Student: The last residue of this target, an isoleucine, lies against both of the binder strands that pair with it. The target is a DUF4279 domain-containing protein from Xanthomonas, and the design is a 63-residue minibinder.

Target sequence: MTEDSYKISLRIWHPTSSSSTIVDEVGLKSNFLQSVGDRRKNPNGNELDGFYKQSYCTFSIAEKVCGCFVDGLNSALPLLKEKRDYFSQVRREGGRLDLFVGVFVESSSGFILKYVDMGALADLGIDLSVEFYI

Starting binder: MRLRARRAGYEVTAEAPELPGVPFEIEISMEGKDLIVNLRILDRKALKGRVRISFRISFRRIS

This is the structural model for those sequences.
């Protein structure tokens, strides 16, 4: 009966670009935005001491899909490749990027990353962060 | 648990926490050029509430 399901997000940390700049360049549905230089706030919206030292932006690639996340990754690669030059710019400017994958596990699980997929991620300069929810 | 492998101009690094006493296993290995990750749940009834297992896989060009 049960199959795994997954979600995939693109995450960007940037020390100098605002969240609006990052959103404009990425052009995907954003989930969470913090901009460098904005005053820090807790989840309730109350001000904390200090200002964010970097922007942090997340973008939806896949929203809770049944099956193996590798299929979702492969479907997203053409879109990510269109942004390769921007991702390189982010890294040159001191930022970093990754793909976050959440896997909702019903029973024992697993995945295979093919050499081609790993090469594509290396060429994009994107790490893969995986979290299993058991 | 840690794995570091070099393949055809790329270095693959994978690292997951070791969680002794938790009823699951993570195996990270290579089969040919492919990375294999398996998660095996040993005793689901022993899992108290929801458990999160996080790990990161990095790829670096080494040509």
């Amino acid at each position: 009966m049960t199959e795994d399901s997954y979600k995939i997000s693109l995450r960007i940390w940037h020390p100098t670009s605002s969240s609006s700049t990052i959103v404009d360049e990425v052009g995907l549905k954003s989930n969470f935005l913090q901009s460098v230089g904005d005053r820090r706030k807790n989840p309730n919206g109350n001000e904390l001491d200090g200002f964010y030292k970097q922007s942090y932006c997340t973008f939806s690639i896949a929203e809770k899909v049944c099956g193996c996340f590798v299929d979702g990754l492969n479907s997203a690669l053409p879109l990510l490749k269109e942004k390769r030059d921007y991702f390189s710019q982010v890294r040159r400017e001191g930022g970093r990027l990754d793909l976050f994958v959440g896997v909702f596990v019903e029973s024992s699980s697993g995945f295979i990353l093919k050499y081609v997929d790993m090469g594509a991620l290396a060429d994009l300069g994107i790490d893969l962060s995986v979290e299993f929810y058991i | 648990m840690r794995l570091r492998a070099r393949r055809a101009g790329y270095e693959v690094t994978a690292e997951a926490p070791e969680l002794p006493g938790v009823p699951f296993e993570i195996e990270i290995s290579m089969e040919g050029k492919d990375l294999i990750v398996n998660l095996r749940i040993l005793d689901r009834k022993a899992l108290k509430g929801r458990v999160r297992i996080s790990f990161r896989i990095s790829f670096r060009r080494i040509s």

How do they fit together?

Tutor: The structures are computed, so every effect on binding is a prediction, not a measurement. Binder strand 4 pairs with the target's S109 to L113, and strand 5 with its L128 to I134, that terminal isoleucine. The binder also covers a helical stretch bearing Y115, M118 and A122. Numbers above 100 always belong to the target.

Student: Hypothetically, would F55→V make binding worse or better?

Tutor: Far better, by prediction, and it carries forward. On strand 5, phenylalanine touches the target's F111, V130 and F132. Valine keeps the F132 contact and the backbone hydrogen bond to V130, while binder I57 now reaches L113. The ring may be too bulky here, and valine, branched close to the backbone, suits a strand.

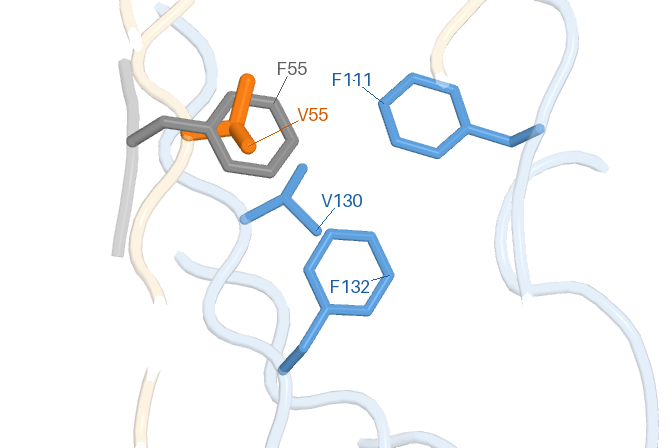
F55→V beside target F111, V130 and F132, with the old side chain gray, the new one orange and target residues blue. Only one of the repeated predictions is pictured each time, with dashes for its possible hydrogen bonds; only those that persist from model to model count as bonds in the text.

Student: Claim: L39→F binds better than the running best. Agree or disagree?

Tutor: Disagree; it is predicted to bind worse. The strand 4 leucine rests against S109, F132 and I134. Phenylalanine keeps these and adds V105, but binder I53 loses I134 and I57 loses L113. The ring probably makes room for itself at the expense of strand 5.

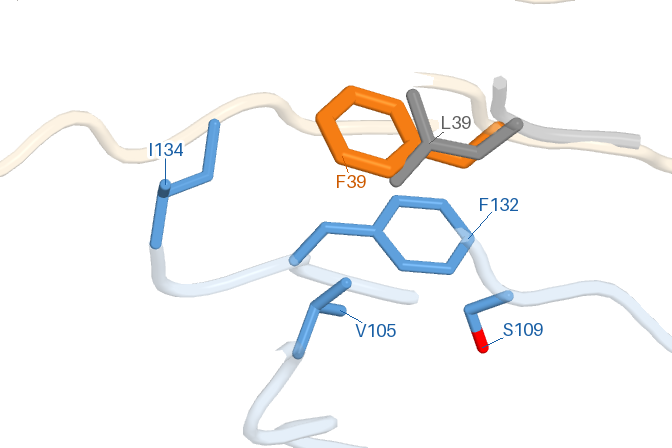
L39→F with target V105, S109, F132 and I134.

Student: Real talk, is F59→L bad news for binding?

Tutor: Yes, modelled binding suffers. From strand 5, either side chain meets M118, L121 and A122 on the target helix, but leucine gives up the contact and backbone hydrogen bond with D127. The broader phenylalanine seems to fill the space between helix and strand better.

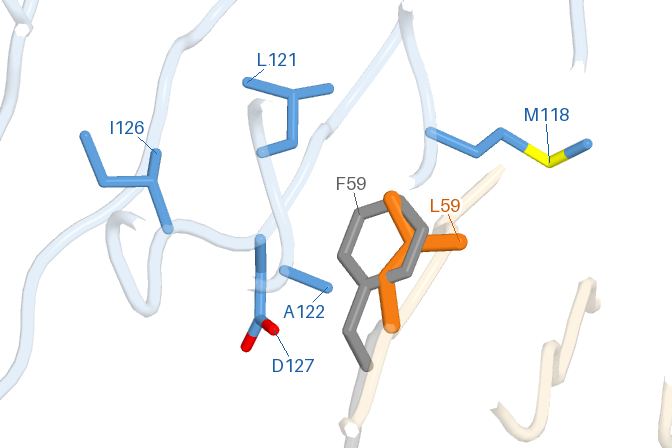
F59→L with target M118, L121, A122, I126 and D127.

Student: My supervisor wants this checked: is the L35→Y version a better binder than the running best?

Tutor: No, it is expected to be poorer. Leucine on strand 4 nestles against L113 and M118. Tyrosine retains M118 and the backbone bond to L113 but loses the packing against L113, suggesting that a large, flat ring fits this hydrophobic spot badly.

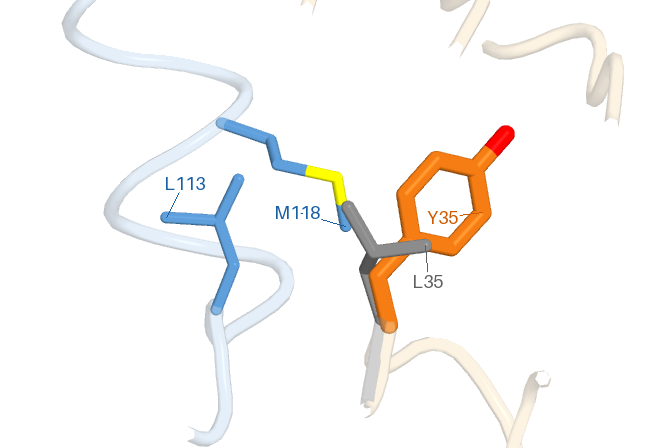
L35→Y with target L113 and M118.

Student: Would I53→R weaken binding or strengthen it?

Tutor: Weaken it, in the prediction. This strand 5 position still pairs with the backbone of F132, but the isoleucine's contact with I134 disappears. A long, charged side chain is likely a poor partner for that nonpolar surface.

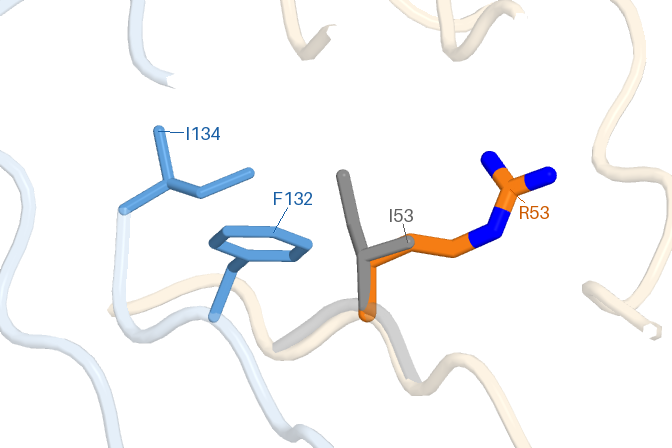
I53→R with target F132 and I134.

Student: Suppose I claim that Y10→I beats the running best. Do you agree?

Tutor: Agreed, it is predicted to bind better, and it joins F55→V in the running best. The strand 2 tyrosine lies along M118, G119 and A122, hydrogen bonding to the G119 backbone. Isoleucine touches Y115 instead. Binder A8 also gains contact and a backbone hydrogen bond with Y115, and F59 reaches L113, although V55 slips off F132. The smaller residue may let the binder settle differently against the helix.

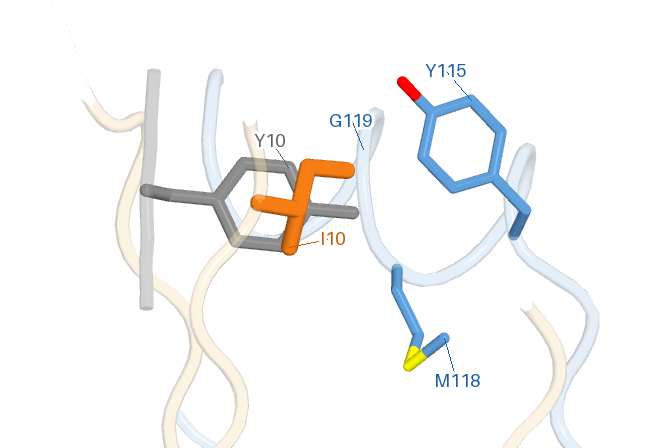
Y10→I with target Y115, M118 and G119, the old binder laid onto the new pose.

Student: Is R40→K bad news, then?

Tutor: No, the prediction is neutral, and arginine stays. Both residues only graze S108 from strand 4, so exchanging one positive charge for another changes little at the interface.

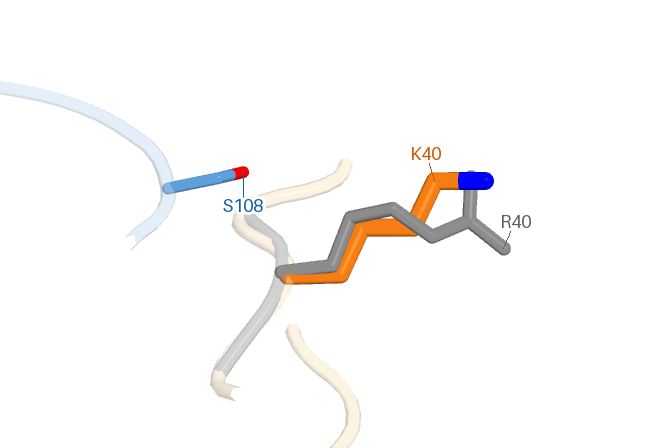
R40→K with target S108.

Student: Could you check whether the L39→Q candidate is a better binder than the running best?

Tutor: They are on par in the predictions, so leucine remains. Glutamine keeps the backbone pairing with S109 and the contact with F132, loses I134, and gains packing and another hydrogen bond with S109. The polar gain may offset the hydrophobic loss, and a flexible chain perhaps fits where the phenylalanine ring crowds.

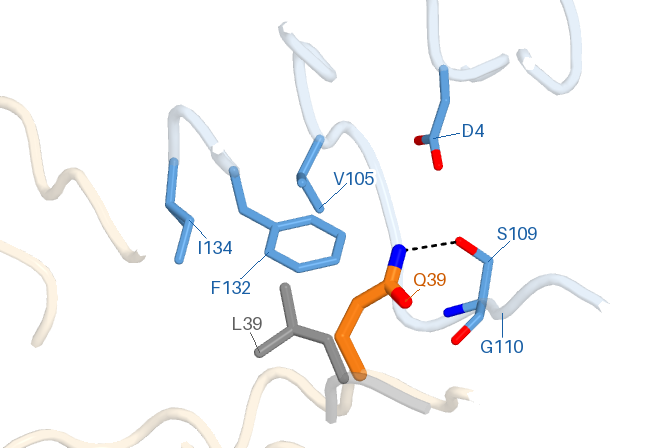
L39→Q with the target's D4, V105, S109, G110, F132 and I134.

Student: Hypothetically, does L47→R leave binding worse or better?

Tutor: Neither, as modelled, and it is not kept. The loop leucine touches I134. Arginine does too, while also leaning on E106 and hydrogen bonding to the backbones of V105 and E106. Those bonds may merely repay the cost of pinning down a flexible, well-hydrated side chain.

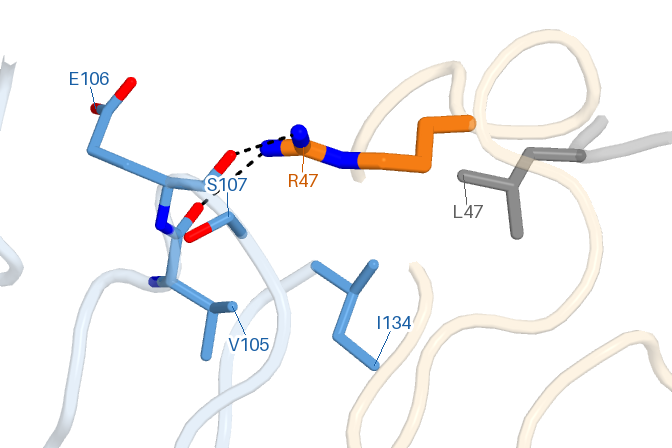
L47→R with target V105, E106, S107 and I134.

Student: Claim: F24→L improves on the running best. Agree or disagree?

Tutor: Agree, computed binding is better, and the running best becomes F55→V + Y10→I + F24→L. Both residues reach I134 from strand 3. The difference appears nearby, where binder I53 moves from I134 to F132 and V55 regains F132. Removing bulk plausibly lets strand 5 sit more snugly against that target ring.

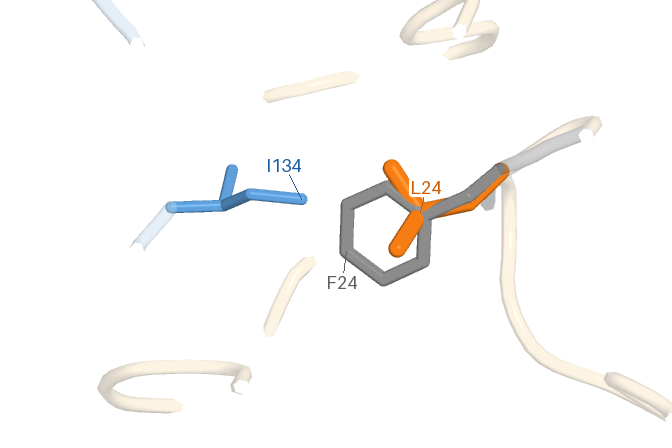
F24→L with target I134.

Student: Frankly, does S54→Y hurt binding?

Tutor: No, predicted binding holds level, and serine stays. On strand 5, serine hydrogen bonds to E131. Tyrosine bonds to S129 instead and lies across S129 and E131, which looks like an even trade.

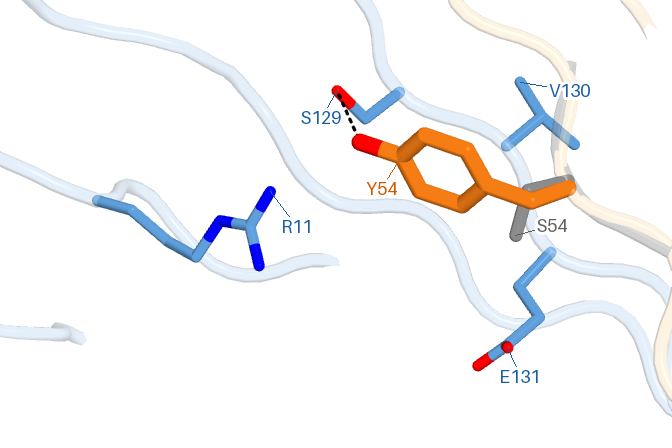
S54→Y with the target's R11, S129, V130 and E131.

Student: I need to check I41→H. Is that version a better binder than the running best?

Tutor: No, it is predicted to be far poorer. The strand 4 isoleucine sits against S107 and I134, with a backbone hydrogen bond to S108. Histidine holds no lasting contact with the target, and binder L24 and L39 lose I134 too, though L42 picks it up. The polar ring appears to disrupt the hydrophobic cluster around the target's last residue.

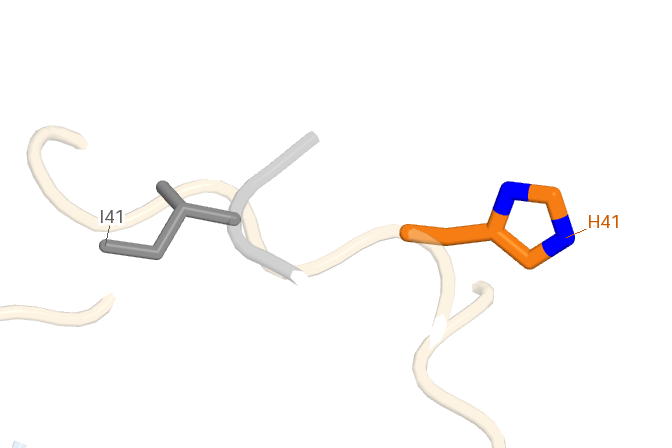
I41→H, the old binder laid onto the new pose, with no target residue close enough to draw.

Student: Would R44→S make this binder worse or better?

Tutor: Neither, by prediction, so arginine is retained. Serine drops the loop's hydrogen bond to the E106 backbone, and binder I41 loses touch with I134. The loop bond seems dispensable. This also suggests that the histidine's penalty at 41 involves more than that position's own I134 contact.

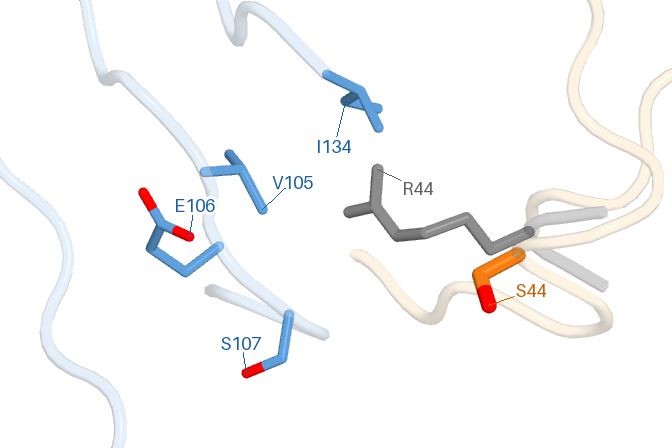
R44→S with target V105, E106, S107 and I134.

Student: My claim is that L35→F binds better than the running best. Agreed?

Tutor: Disagree; it is expected to bind far worse. Leucine pairs with the L113 backbone and fits against L113 and M118. The phenylalanine variant cannot be placed reliably on the target, so its contacts are unknown. Since tyrosine also fares worse here, I infer that the site has little room for an aromatic ring.

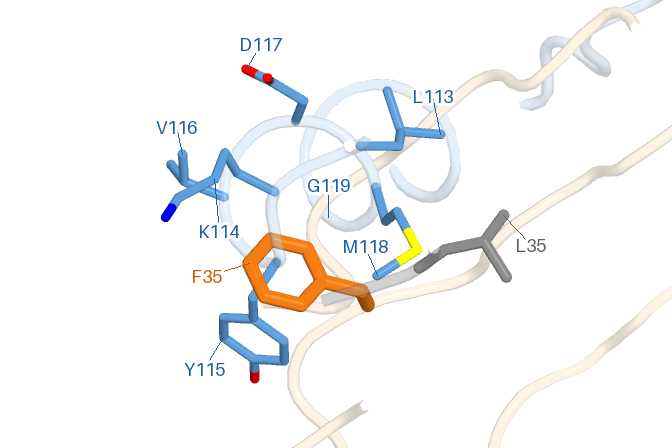
L35→F laid onto the earlier design's pose, with target L113 through G119.

Student: Real talk, is R52→N bad news?

Tutor: No, it is neutral in the model, and the running best stands. The strand 5 arginine lies against E131 and Y133 and forms a salt bridge with E131. Asparagine touches both and offers E131 a hydrogen bond, apparently an adequate replacement.

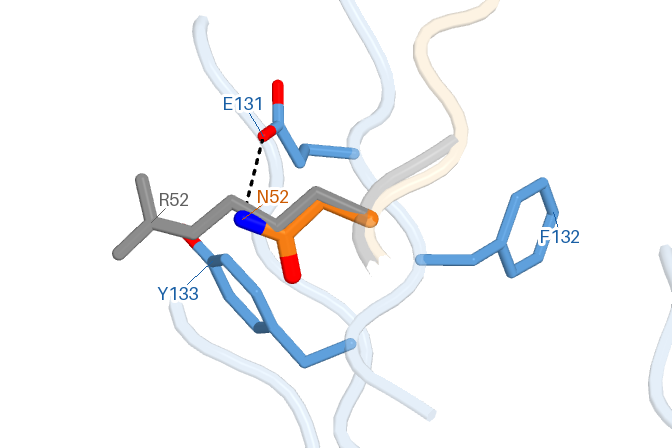
R52→N with target E131, F132 and Y133.

Student: My supervisor also asks about E25→D. Is it a better binder than the running best?

Tutor: No, they are predicted to be on par, and glutamate stays. Neither acid at this strand 3 position keeps in contact with the target, which is probably why shortening it matters little.

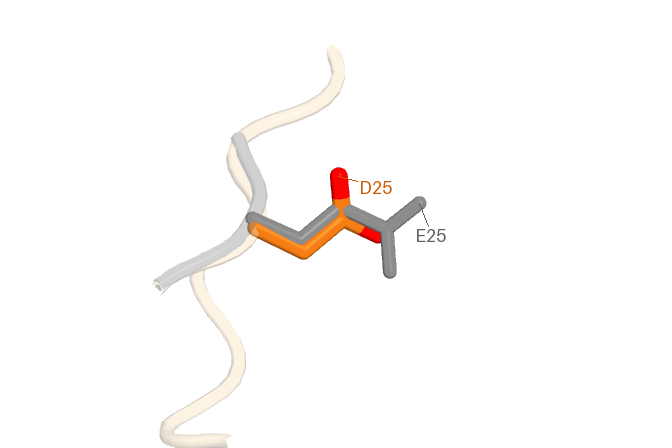
E25→D, with no target residue near enough to be shown.

Student: Hypothetically, would R52→K lower binding or raise it?

Tutor: Neither, as computed, so it is not adopted. Lysine preserves the contacts with E131 and Y133 but lacks arginine's salt bridge. Together with the asparagine candidate, this implies that the bridge contributes little.

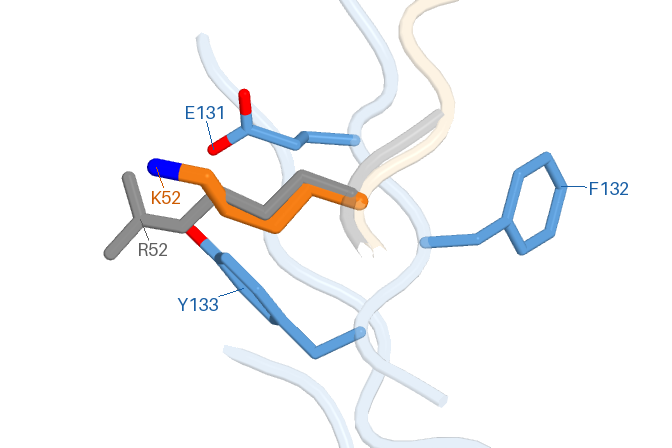
R52→K with target E131, F132 and Y133.

Student: Claim: the K33→F candidate outdoes the running best. Agree or disagree?

Tutor: Disagree; predicted binding is about equal, and lysine remains. Either loop residue rests against Y115. The hydrocarbon part of lysine may already supply what a ring could offer there.

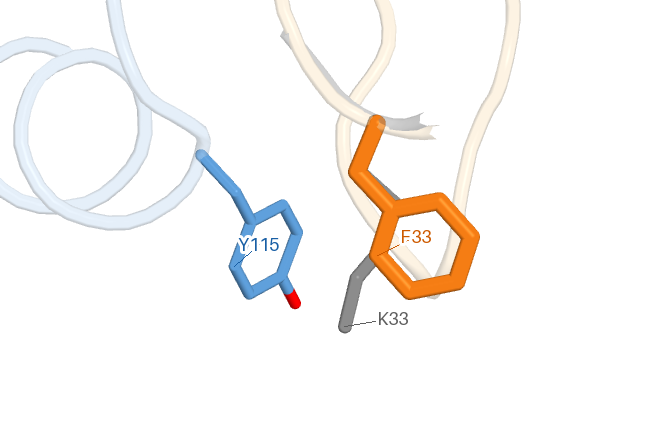
K33→F with target Y115.

Student: Is I36→V bad news for binding?

Tutor: No, the expected effect is neutral, and isoleucine stays. On strand 4 it only brushes F111 and I112, whereas valine makes firmer contact with I112. Both are branched, strand-friendly residues, and they seem interchangeable here.

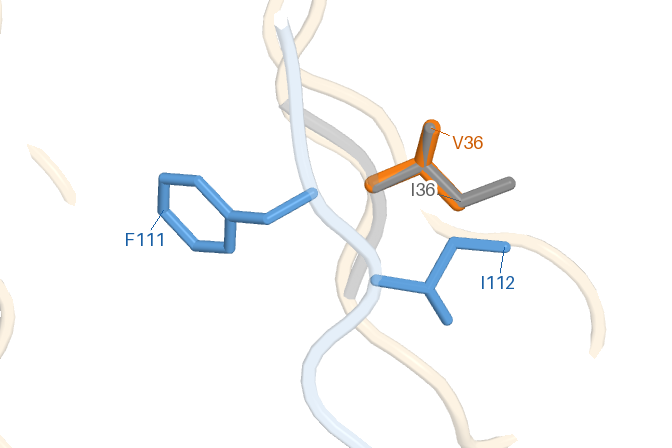
I36→V with target F111 and I112.

Student: Which design comes out best overall?

Tutor: F55→V + Y10→I + F24→L. It is predicted to bind far better than the start, and its interface is modelled with confidence.

Final binder: MRLRARRAGIEVTAEAPELPGVPLEIEISMEGKDLIVNLRILDRKALKGRVRISVRISFRRIS

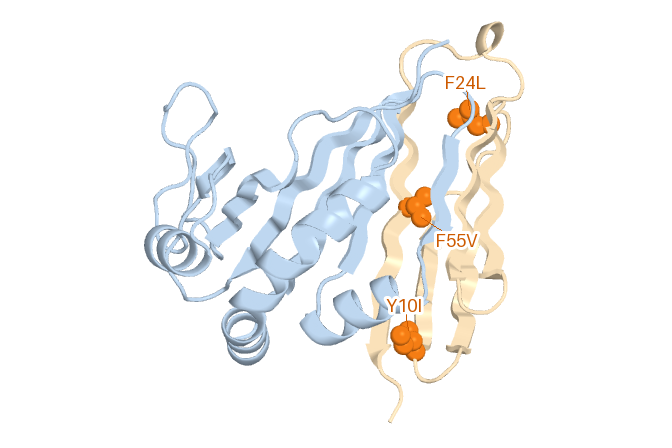
The whole final complex, with the target pale blue, the binder pale orange and the side chains that differ from the start as orange spheres.

Student: So what does this target want from a binder?

Tutor: The predictions favor backbone pairing along both target strands, through binder L35, V37 and L39 on one side and V51, I53, V55 and I57 on the other, with hydrophobic side chains of the proper size between them. Aliphatic residues are favored over the aromatics compared with them at several places: valine at 55 against F132, leucine at 24 against I134, isoleucine at 10 against Y115, and leucine at 35 against L113 and M118. Smaller is not always preferred, since position 59 does better with phenylalanine than leucine against the target helix.

Near the target's F132 and I134, the predictions favor keeping isoleucine at binder positions 41 and 53, while 39 accepts leucine or glutamine. They argue against rings at 35, phenylalanine at 39, histidine at 41 and arginine at 53. Positions 25, 33, 36, 40, 44, 47, 52 and 54 tolerate the substitutions tried, and extra hydrogen bonds there bring no clear gain. Predicted binding depends mostly on how well the hydrophobic side chains fit.